# Side-chain replacements in an antibody Fv against anthranilate phosphoribosyltransferase

An aspartate on a helix, set among methionines, valines and leucines, was the most distinctive residue of this site on anthranilate phosphoribosyltransferase from Campylobacterota. The target sequence may represent one domain of the protein.

Target: MNTDDKELLKQVTLLGIMKKKPDETLNDVMVMLVDTGMYSMKEAKQIFKELKADKYLVDGCLTLKGITEAKAAEAMFKQG

Starting antibody Fv: VH: QITLKESGPTLVKPTQTLTLTCTVSGFSLTSYAVHWIRQPPGKALEWLGVITDFGFAAYNAAFMSRLTITKDNSKNQVVLTMNNMDPVDTATYYCARKELLKMAFYYWGQGTLVTVSS VL: DIQMTQSPSSLSASVGDRVTITCKASQDVDKYLAWYQQKPGKAPKLLIYDATSRHTGVPDRFSGSGYGTDFTFTISSLQPEDIATYFCQQGRHLPATFGQGTKLEIK

Predicted structure:
Amino acid sequence: MNTDDKELLKQVTLLGIMKKKPDETLNDVMVMLVDTGMYSMKEAKQIFKELKADKYLVDGCLTLKGITEAKAAEAMFKQG
Amino acid sequence: QITLKESGPTLVKPTQTLTLTCTVSGFSLTSYAVHWIRQPPGKALEWLGVITDFGFAAYNAAFMSRLTITKDNSKNQVVLTMNNMDPVDTATYYCARKELLKMAFYYWGQGTLVTVSS
Amino acid sequence: DIQMTQSPSSLSASVGDRVTITCKASQDVDKYLAWYQQKPGKAPKLLIYDATSRHTGVPDRFSGSGYGTDFTFTISSLQPEDIATYFCQQGRHLPATFGQGTKLEIK
């Protein structure tokens, strides 16, 4: 997975986390995205690890940084 | 019972835009992704794209310039729009859902044959 | 894109025969290989997922093996109702890609 693909997948992941239902876990979001084929389970785990390391996620929750990036990604995806 | 059903026109003229609707039942579009797959007569299945439970769509690069997938969660509808249809786009179009973590399409609609001709 | 090449493209066999179909992926797809049965005018029916696992309700005469790039689908004792086209599909990478199919006929 090249750097541009990984950055896109991080953005999609953050958007999925921001939009998850209250009764869903982060693992549910990860499993759904893996199920679409966008990334493997191995790739998904690495992306979640990087999101935590870069402080987009803390204690299983989006930080303000995470929410800001997810909203930017949503706006970018809707522009097509 | 989980069902998917495709609906829309069966005959489209070249250059026209195709719009197909997949109506789902027995599961929520807020919990599962839905895929579009087509099969030209006598040929292999071709994956077209997917829309996630949260509304992000991804497309096969071969079609992405003319393909849009959207959904309405409250109506249980996923919509395929394909611009600039050509006779080579004649195919049976399916919507499908995977069983989680099996990476395989267990749930298929019955399919709808779309013929593109003058 | 990952190319899925099936062999043979068609096959004729007698009831009770052992039938083997192969599928080769152009890149490693891990275990994420499925096999489908499709009868004329019908949607594909999932038989095998994860290369070796039978889907619920699939008779045990259907089996799969392989990992990575080389996969085999076997019908241990062919039945009359098994007349169909059989496809493999990789689910490891988008776009999902399908083999061209093997048309199975009974003598």

All complexes described here were modeled, and the outcomes drawn from them are predictions rather than measurements. Numbering is sequential along each chain, not by an antibody scheme, and binder residues are marked heavy or light.

In the starting design, heavy K98, L100, L101 and M103 of CDR-H3 gathered around that aspartate, target D35. Heavy F54 and F56 of CDR-H2 covered a largely hydrophobic patch around target V12, while heavy H35 and V50 rested on target T36. Heavy T30 and S31 hydrogen-bonded to target K21, and light R92 formed a salt bridge with target E43.

## Heavy T30K and heavy L100R

With heavy T30K and L100R, the design ranked far lower than the start and had no reliable modeled complex. The threonine had hydrogen-bonded to target K21, and the leucine had lain against target D35. Lysine may have repelled K21, but neither replacement was tested alone.

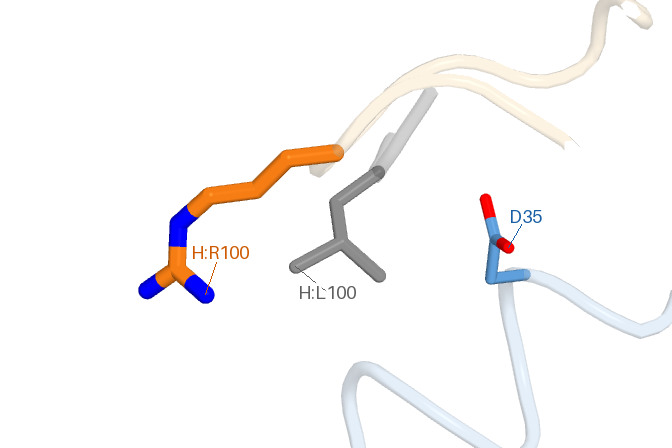
Heavy L100R near target D35, overlaid on the earlier pose, with the old side chain gray, the new one orange and the target blue. Throughout, dashed lines are the polar contacts of just the one model drawn; the text goes by what most predictions agree on, which may be fewer bonds.

## Heavy D53S and heavy M103R

Pairing heavy D53S with heavy M103R was predicted to be very harmful to the starting design. The aspartate had touched target M32, close to E24, and the methionine had covered target V34 and D35. The variant could not be placed confidently, so its contacts remained unknown.

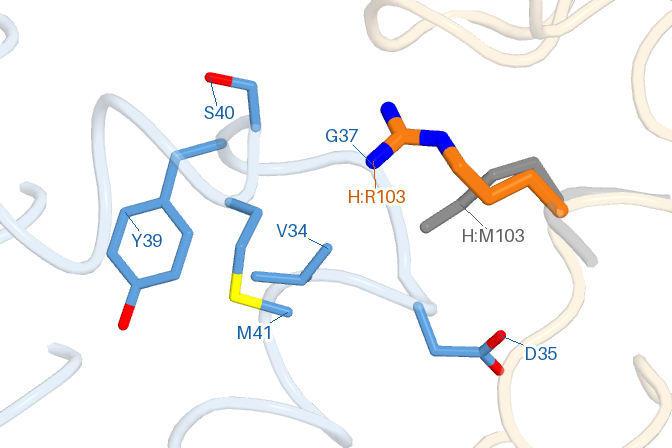
Heavy M103R on the earlier pose, with target V34, D35, G37 and Y39 to M41.

## Heavy K98N and light R92F

Heavy K98N with light R92F scored far below the start. The lysine had hydrogen-bonded to the backbone of target D35, and the arginine had paired with target E43. No dependable pose emerged, plausibly because two positive charges facing acidic residues were removed together.

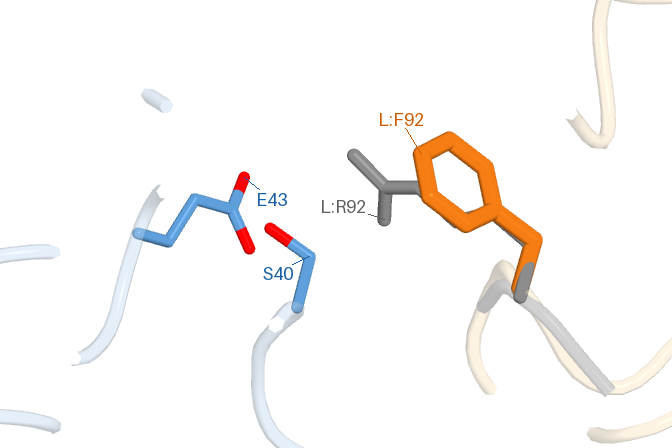
Light R92F on the earlier pose, beside target S40 and E43.

## Heavy V50Y

The single replacement heavy V50Y was predicted to be severely damaging to the start. This CDR-H2 valine had sat against target T36. The much larger tyrosine probably lacked room there, although the modeled complex was too uncertain to confirm it.

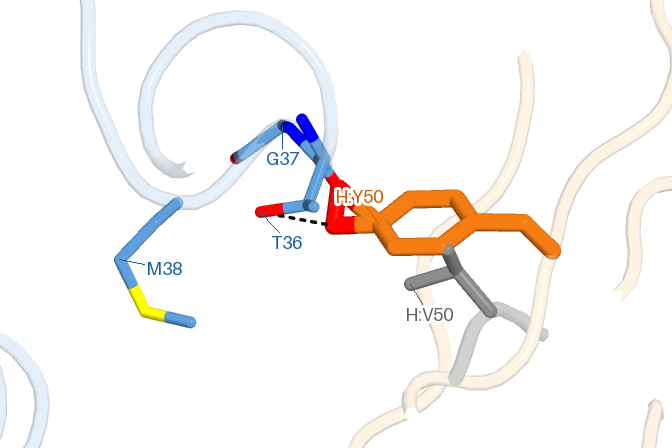
Heavy V50Y with target T36, G37 and M38.

## Heavy D53S and light L94Y

A design carrying heavy D53S and light L94Y ranked far lower than the start, with no trustworthy placement. The aspartate had met target M32, and the CDR-L3 leucine had lain on the target loop at G37 and M38. This pair alone could not show which replacement was responsible.

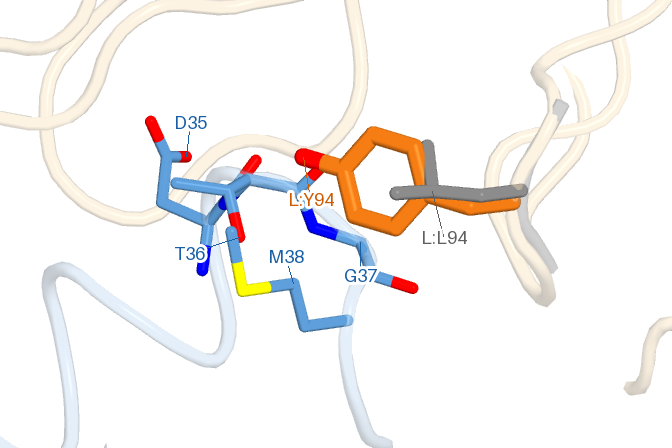
Light L94Y superimposed on the earlier pose, near target D35 to M38.

## Light R92L

On its own, light R92L scored far below the start and left the binding geometry unresolved. Leucine cannot form the salt bridge that arginine had made with target E43, which suggests that the starting interface leaned on that charge pair.

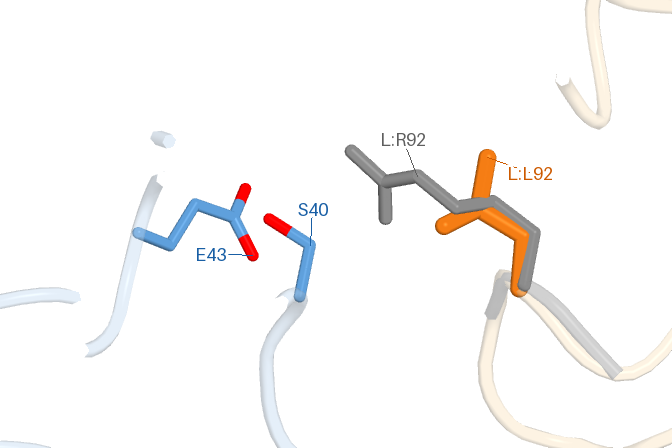
Light R92L overlaid on the earlier pose, with target S40 and E43.

## Heavy F56M and heavy K102R

Together, heavy F56M and K102R were predicted to be very harmful relative to the start. The phenylalanine had contacted target V12, M38 and F77, whereas the lysine had only grazed target D35. Losing the ring seemed the likelier cause, though there was no credible pose to check.

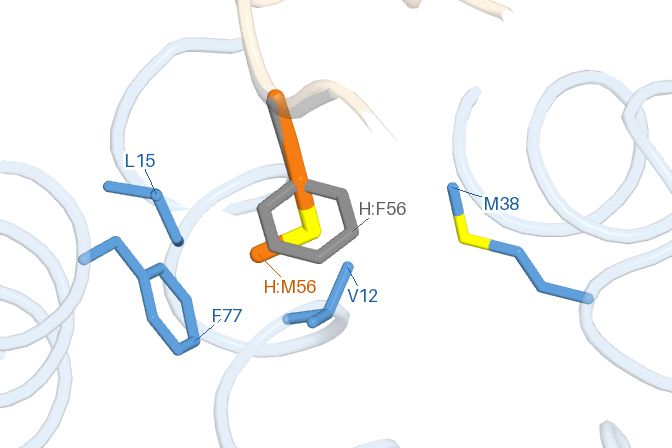
Heavy F56M on the earlier pose, among target V12, L15, M38 and F77.

## Heavy D53S

Heavy D53S alone ranked far lower than the start and gave no convincing complex. Removing a negative charge near target E24 might have been expected to help, but the smaller serine may have given up contact with target M32. This replacement could account for both earlier pairs that contained it.

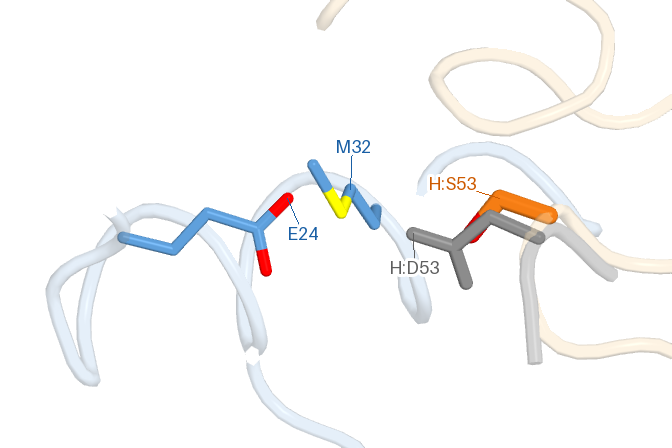
Heavy D53S with target E24 and M32.

## Heavy F56I and light R92L

Combining heavy F56I and light R92L was predicted to be severely damaging to the start, and the pose was uncertain. Isoleucine replaced the ring that had met target V12, M38 and F77, while leucine removed the charged partner of target E43. Because light R92L was already harmful alone, the isoleucine could not be judged.

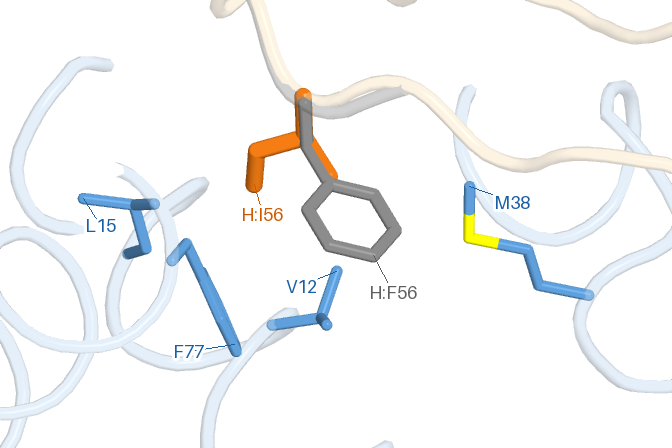
Heavy F56I set on the earlier pose, with target V12, L15, M38 and F77.

## Heavy D53S and heavy F54N

The design with heavy D53S and F54N scored far below the start and could not be positioned reliably. The phenylalanine had spanned target V12, L15, G16, K19 and L33. A small polar amide would probably suit that surface poorly, but the serine near target M32 was enough to explain the drop.

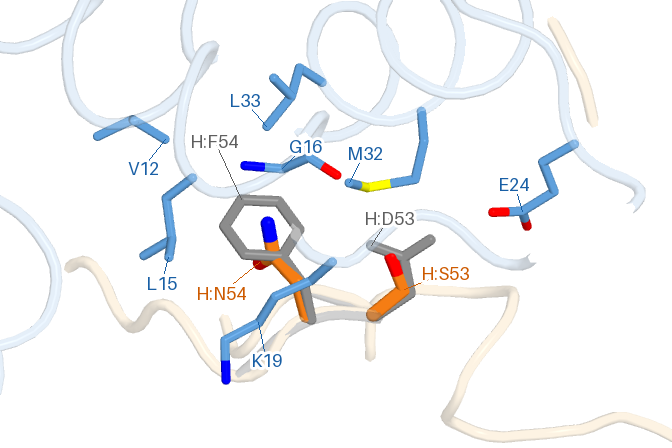
Heavy F54N and D53S on the earlier pose, with target V12, L15, G16, K19, E24, M32 and L33.

## Heavy L100I and light R92Y

Heavy L100I with light R92Y ranked far lower than the start, yielding no well-defined complex. Isoleucine changed the branching of a side chain that had touched target D35, and tyrosine removed the charge facing target E43. The lost charge was a plausible cause, though it was not isolated here.

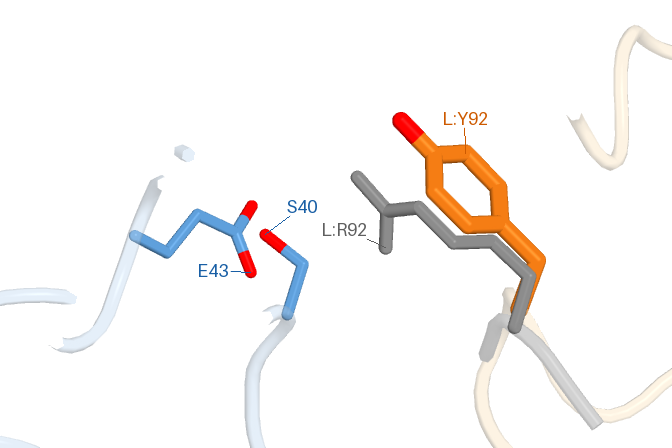
Light R92Y laid over the earlier pose, near target S40 and E43.

## Heavy K98S

Heavy K98S was predicted to be very harmful, leaving the start as the best design so far. The lysine had lain along target D35 and hydrogen-bonded to its backbone. Serine presumably lacked the reach and charge for that role, though the new pose was too doubtful to read.

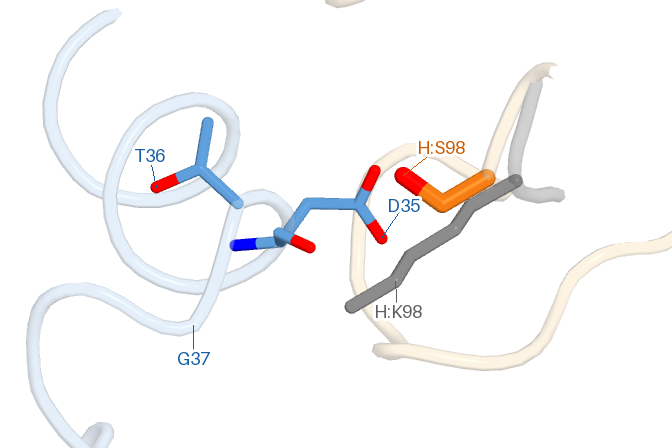
Heavy K98S on the earlier pose, with target D35, T36 and G37.

## Heavy A33N

Heavy A33N scored far above the start and became the best design so far. The CDR-H1 alanine had scarcely reached target M32 and T36. Asparagine hydrogen-bonded to the backbone of target M32 and to target D35, against which it also packed. Its amide apparently filled an underused space and satisfied polar groups there.

Nearby, heavy H35 gained a hydrogen bond to target D35, and heavy Y32 met target M32. Heavy L101 lost its backbone hydrogen bond to target D35, and heavy F56 lost contact with target M38.

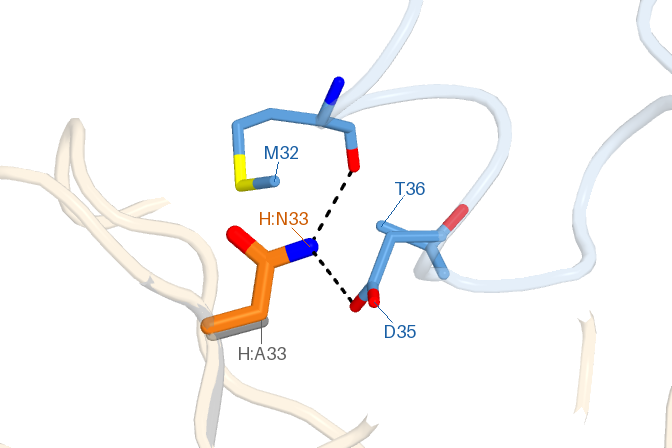
Heavy A33N with target M32, D35 and T36.

## Heavy D53T and light L94Y

Added to the heavy A33N design, heavy D53T and light L94Y were predicted to be tolerated, ranking about level with it, and were not kept. Threonine preserved the contact with target M32 without placing a like charge near target E24. Tyrosine covered target G37 and M38 as leucine had. Heavy F56 and A58 gained contact with target M38, while heavy Y32 left target M32.

The contrast with heavy D53S could reflect threonine's extra methyl group or the support of heavy N33.

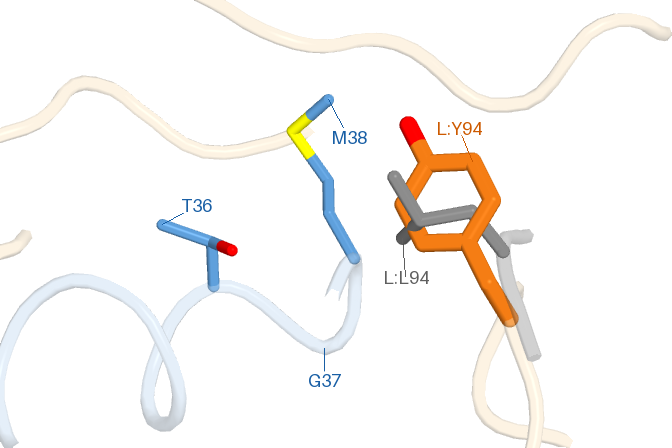
Light L94Y with target T36, G37 and M38.

## Heavy M103R and light L94F

With heavy M103R and light L94F, the design ranked higher than heavy A33N alone, and both were carried forward. Methionine had rested on target V34, whereas arginine only brushed target V34, Y39, S40 and M41. Phenylalanine kept the leucine's contacts with target G37 and M38, and heavy F56 and A58 also reached M38.

Heavy H35 lost contact with target T36, and light R92 lost its salt bridge. A flat ring may have fitted well over the target glycine, but the contacts did not clearly explain the gain.

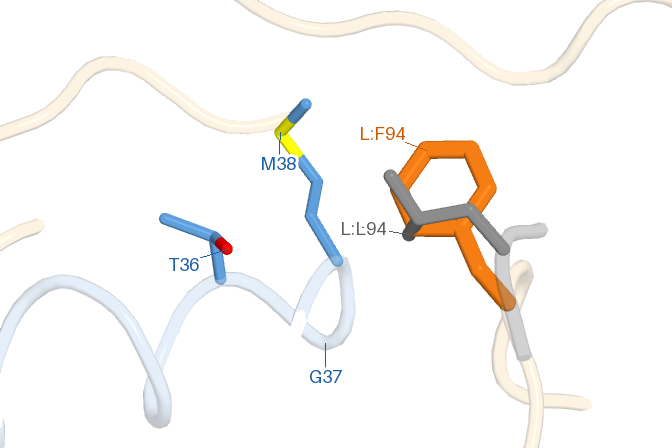
Light L94F beside target T36, G37 and M38.

## Heavy A58M and heavy R103M

Heavy A58M and the reversion heavy R103M were predicted to be advantageous over the best design so far, and both were kept. In CDR-H2, alanine had touched only target M38, while the longer methionine reached both T36 and M38. The restored heavy M103 settled back on target V34.

Light R92 regained its salt bridge, and heavy T30 added a backbone hydrogen bond to target K21. Heavy F56 and light F94 lost contact with target M38. Fuller nonpolar packing may explain the improvement, but neither replacement could be credited separately.

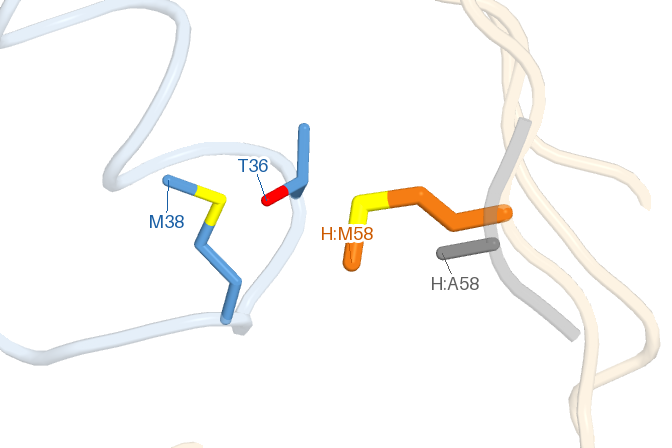
Heavy A58M with target T36 and M38.

## Heavy N33V and light R92Y

Heavy N33V with light R92Y scored far below the best design so far and was dropped. Valine touched target M32, D35 and T36 but could not make the asparagine's hydrogen bonds. Tyrosine lay on target S40 instead of pairing with target E43.

Heavy T30 lost its side-chain hydrogen bond and packing with target K21, and the hydrogen bond from heavy H35 shifted to the backbone of target D35. New packing by heavy H35 on target T36 and heavy F54 on target M32 apparently could not offset the polar losses.

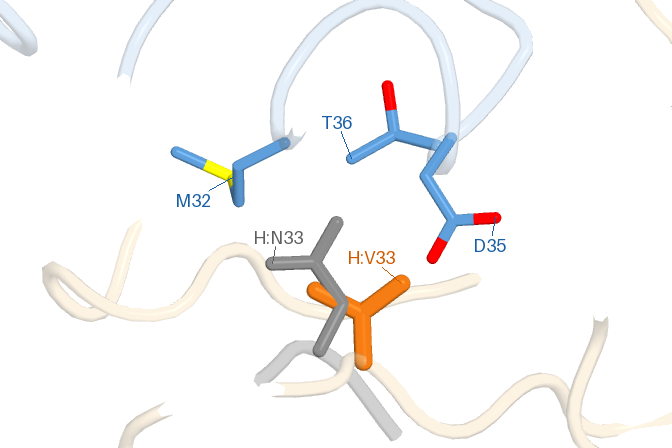
Heavy N33V with target M32, D35 and T36.

## The resulting design and the target's preferences

The best design overall carried heavy A33N, heavy A58M and light L94F. It ranked far higher than the start, and its interface was predicted with confidence.

Final design: VH: QITLKESGPTLVKPTQTLTLTCTVSGFSLTSYNVHWIRQPPGKALEWLGVITDFGFAMYNAAFMSRLTITKDNSKNQVVLTMNNMDPVDTATYYCARKELLKMAFYYWGQGTLVTVSS VL: DIQMTQSPSSLSASVGDRVTITCKASQDVDKYLAWYQQKPGKAPKLLIYDATSRHTGVPDRFSGSGYGTDFTFTISSLQPEDIATYFCQQGRHFPATFGQGTKLEIK

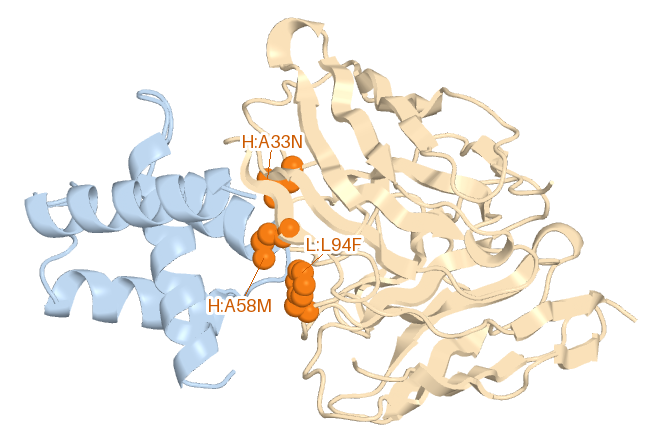
The whole final complex, with the target pale blue, the binder pale orange and side chains that differ from the start as orange spheres.

The predictions favored hydrogen-bonding partners around target D35: asparagine at heavy 33 and a long, positive lysine at heavy 98, accompanied by heavy H35. Other polar contacts came from heavy T30 and S31 at target K21, and from light R92 at target E43. Every design that replaced this arginine ranked far lower, although one design improved without the modeled salt bridge.

Around these positions, the favored side chains were mostly hydrophobic. Heavy F54 and F56 covered target V12, L15, L33 and F77, heavy M58 lay across target T36 and M38, and light F94 sat over target G37. Heavy L101 and M103 met target V31 and V34. The evidence for the rings and methionines came only from paired replacements, and heavy L101 was never varied.

In the starting background, the predictions argued against a bulky tyrosine at heavy 50, serine at heavy 53 or 98, and an uncharged side chain at light 92.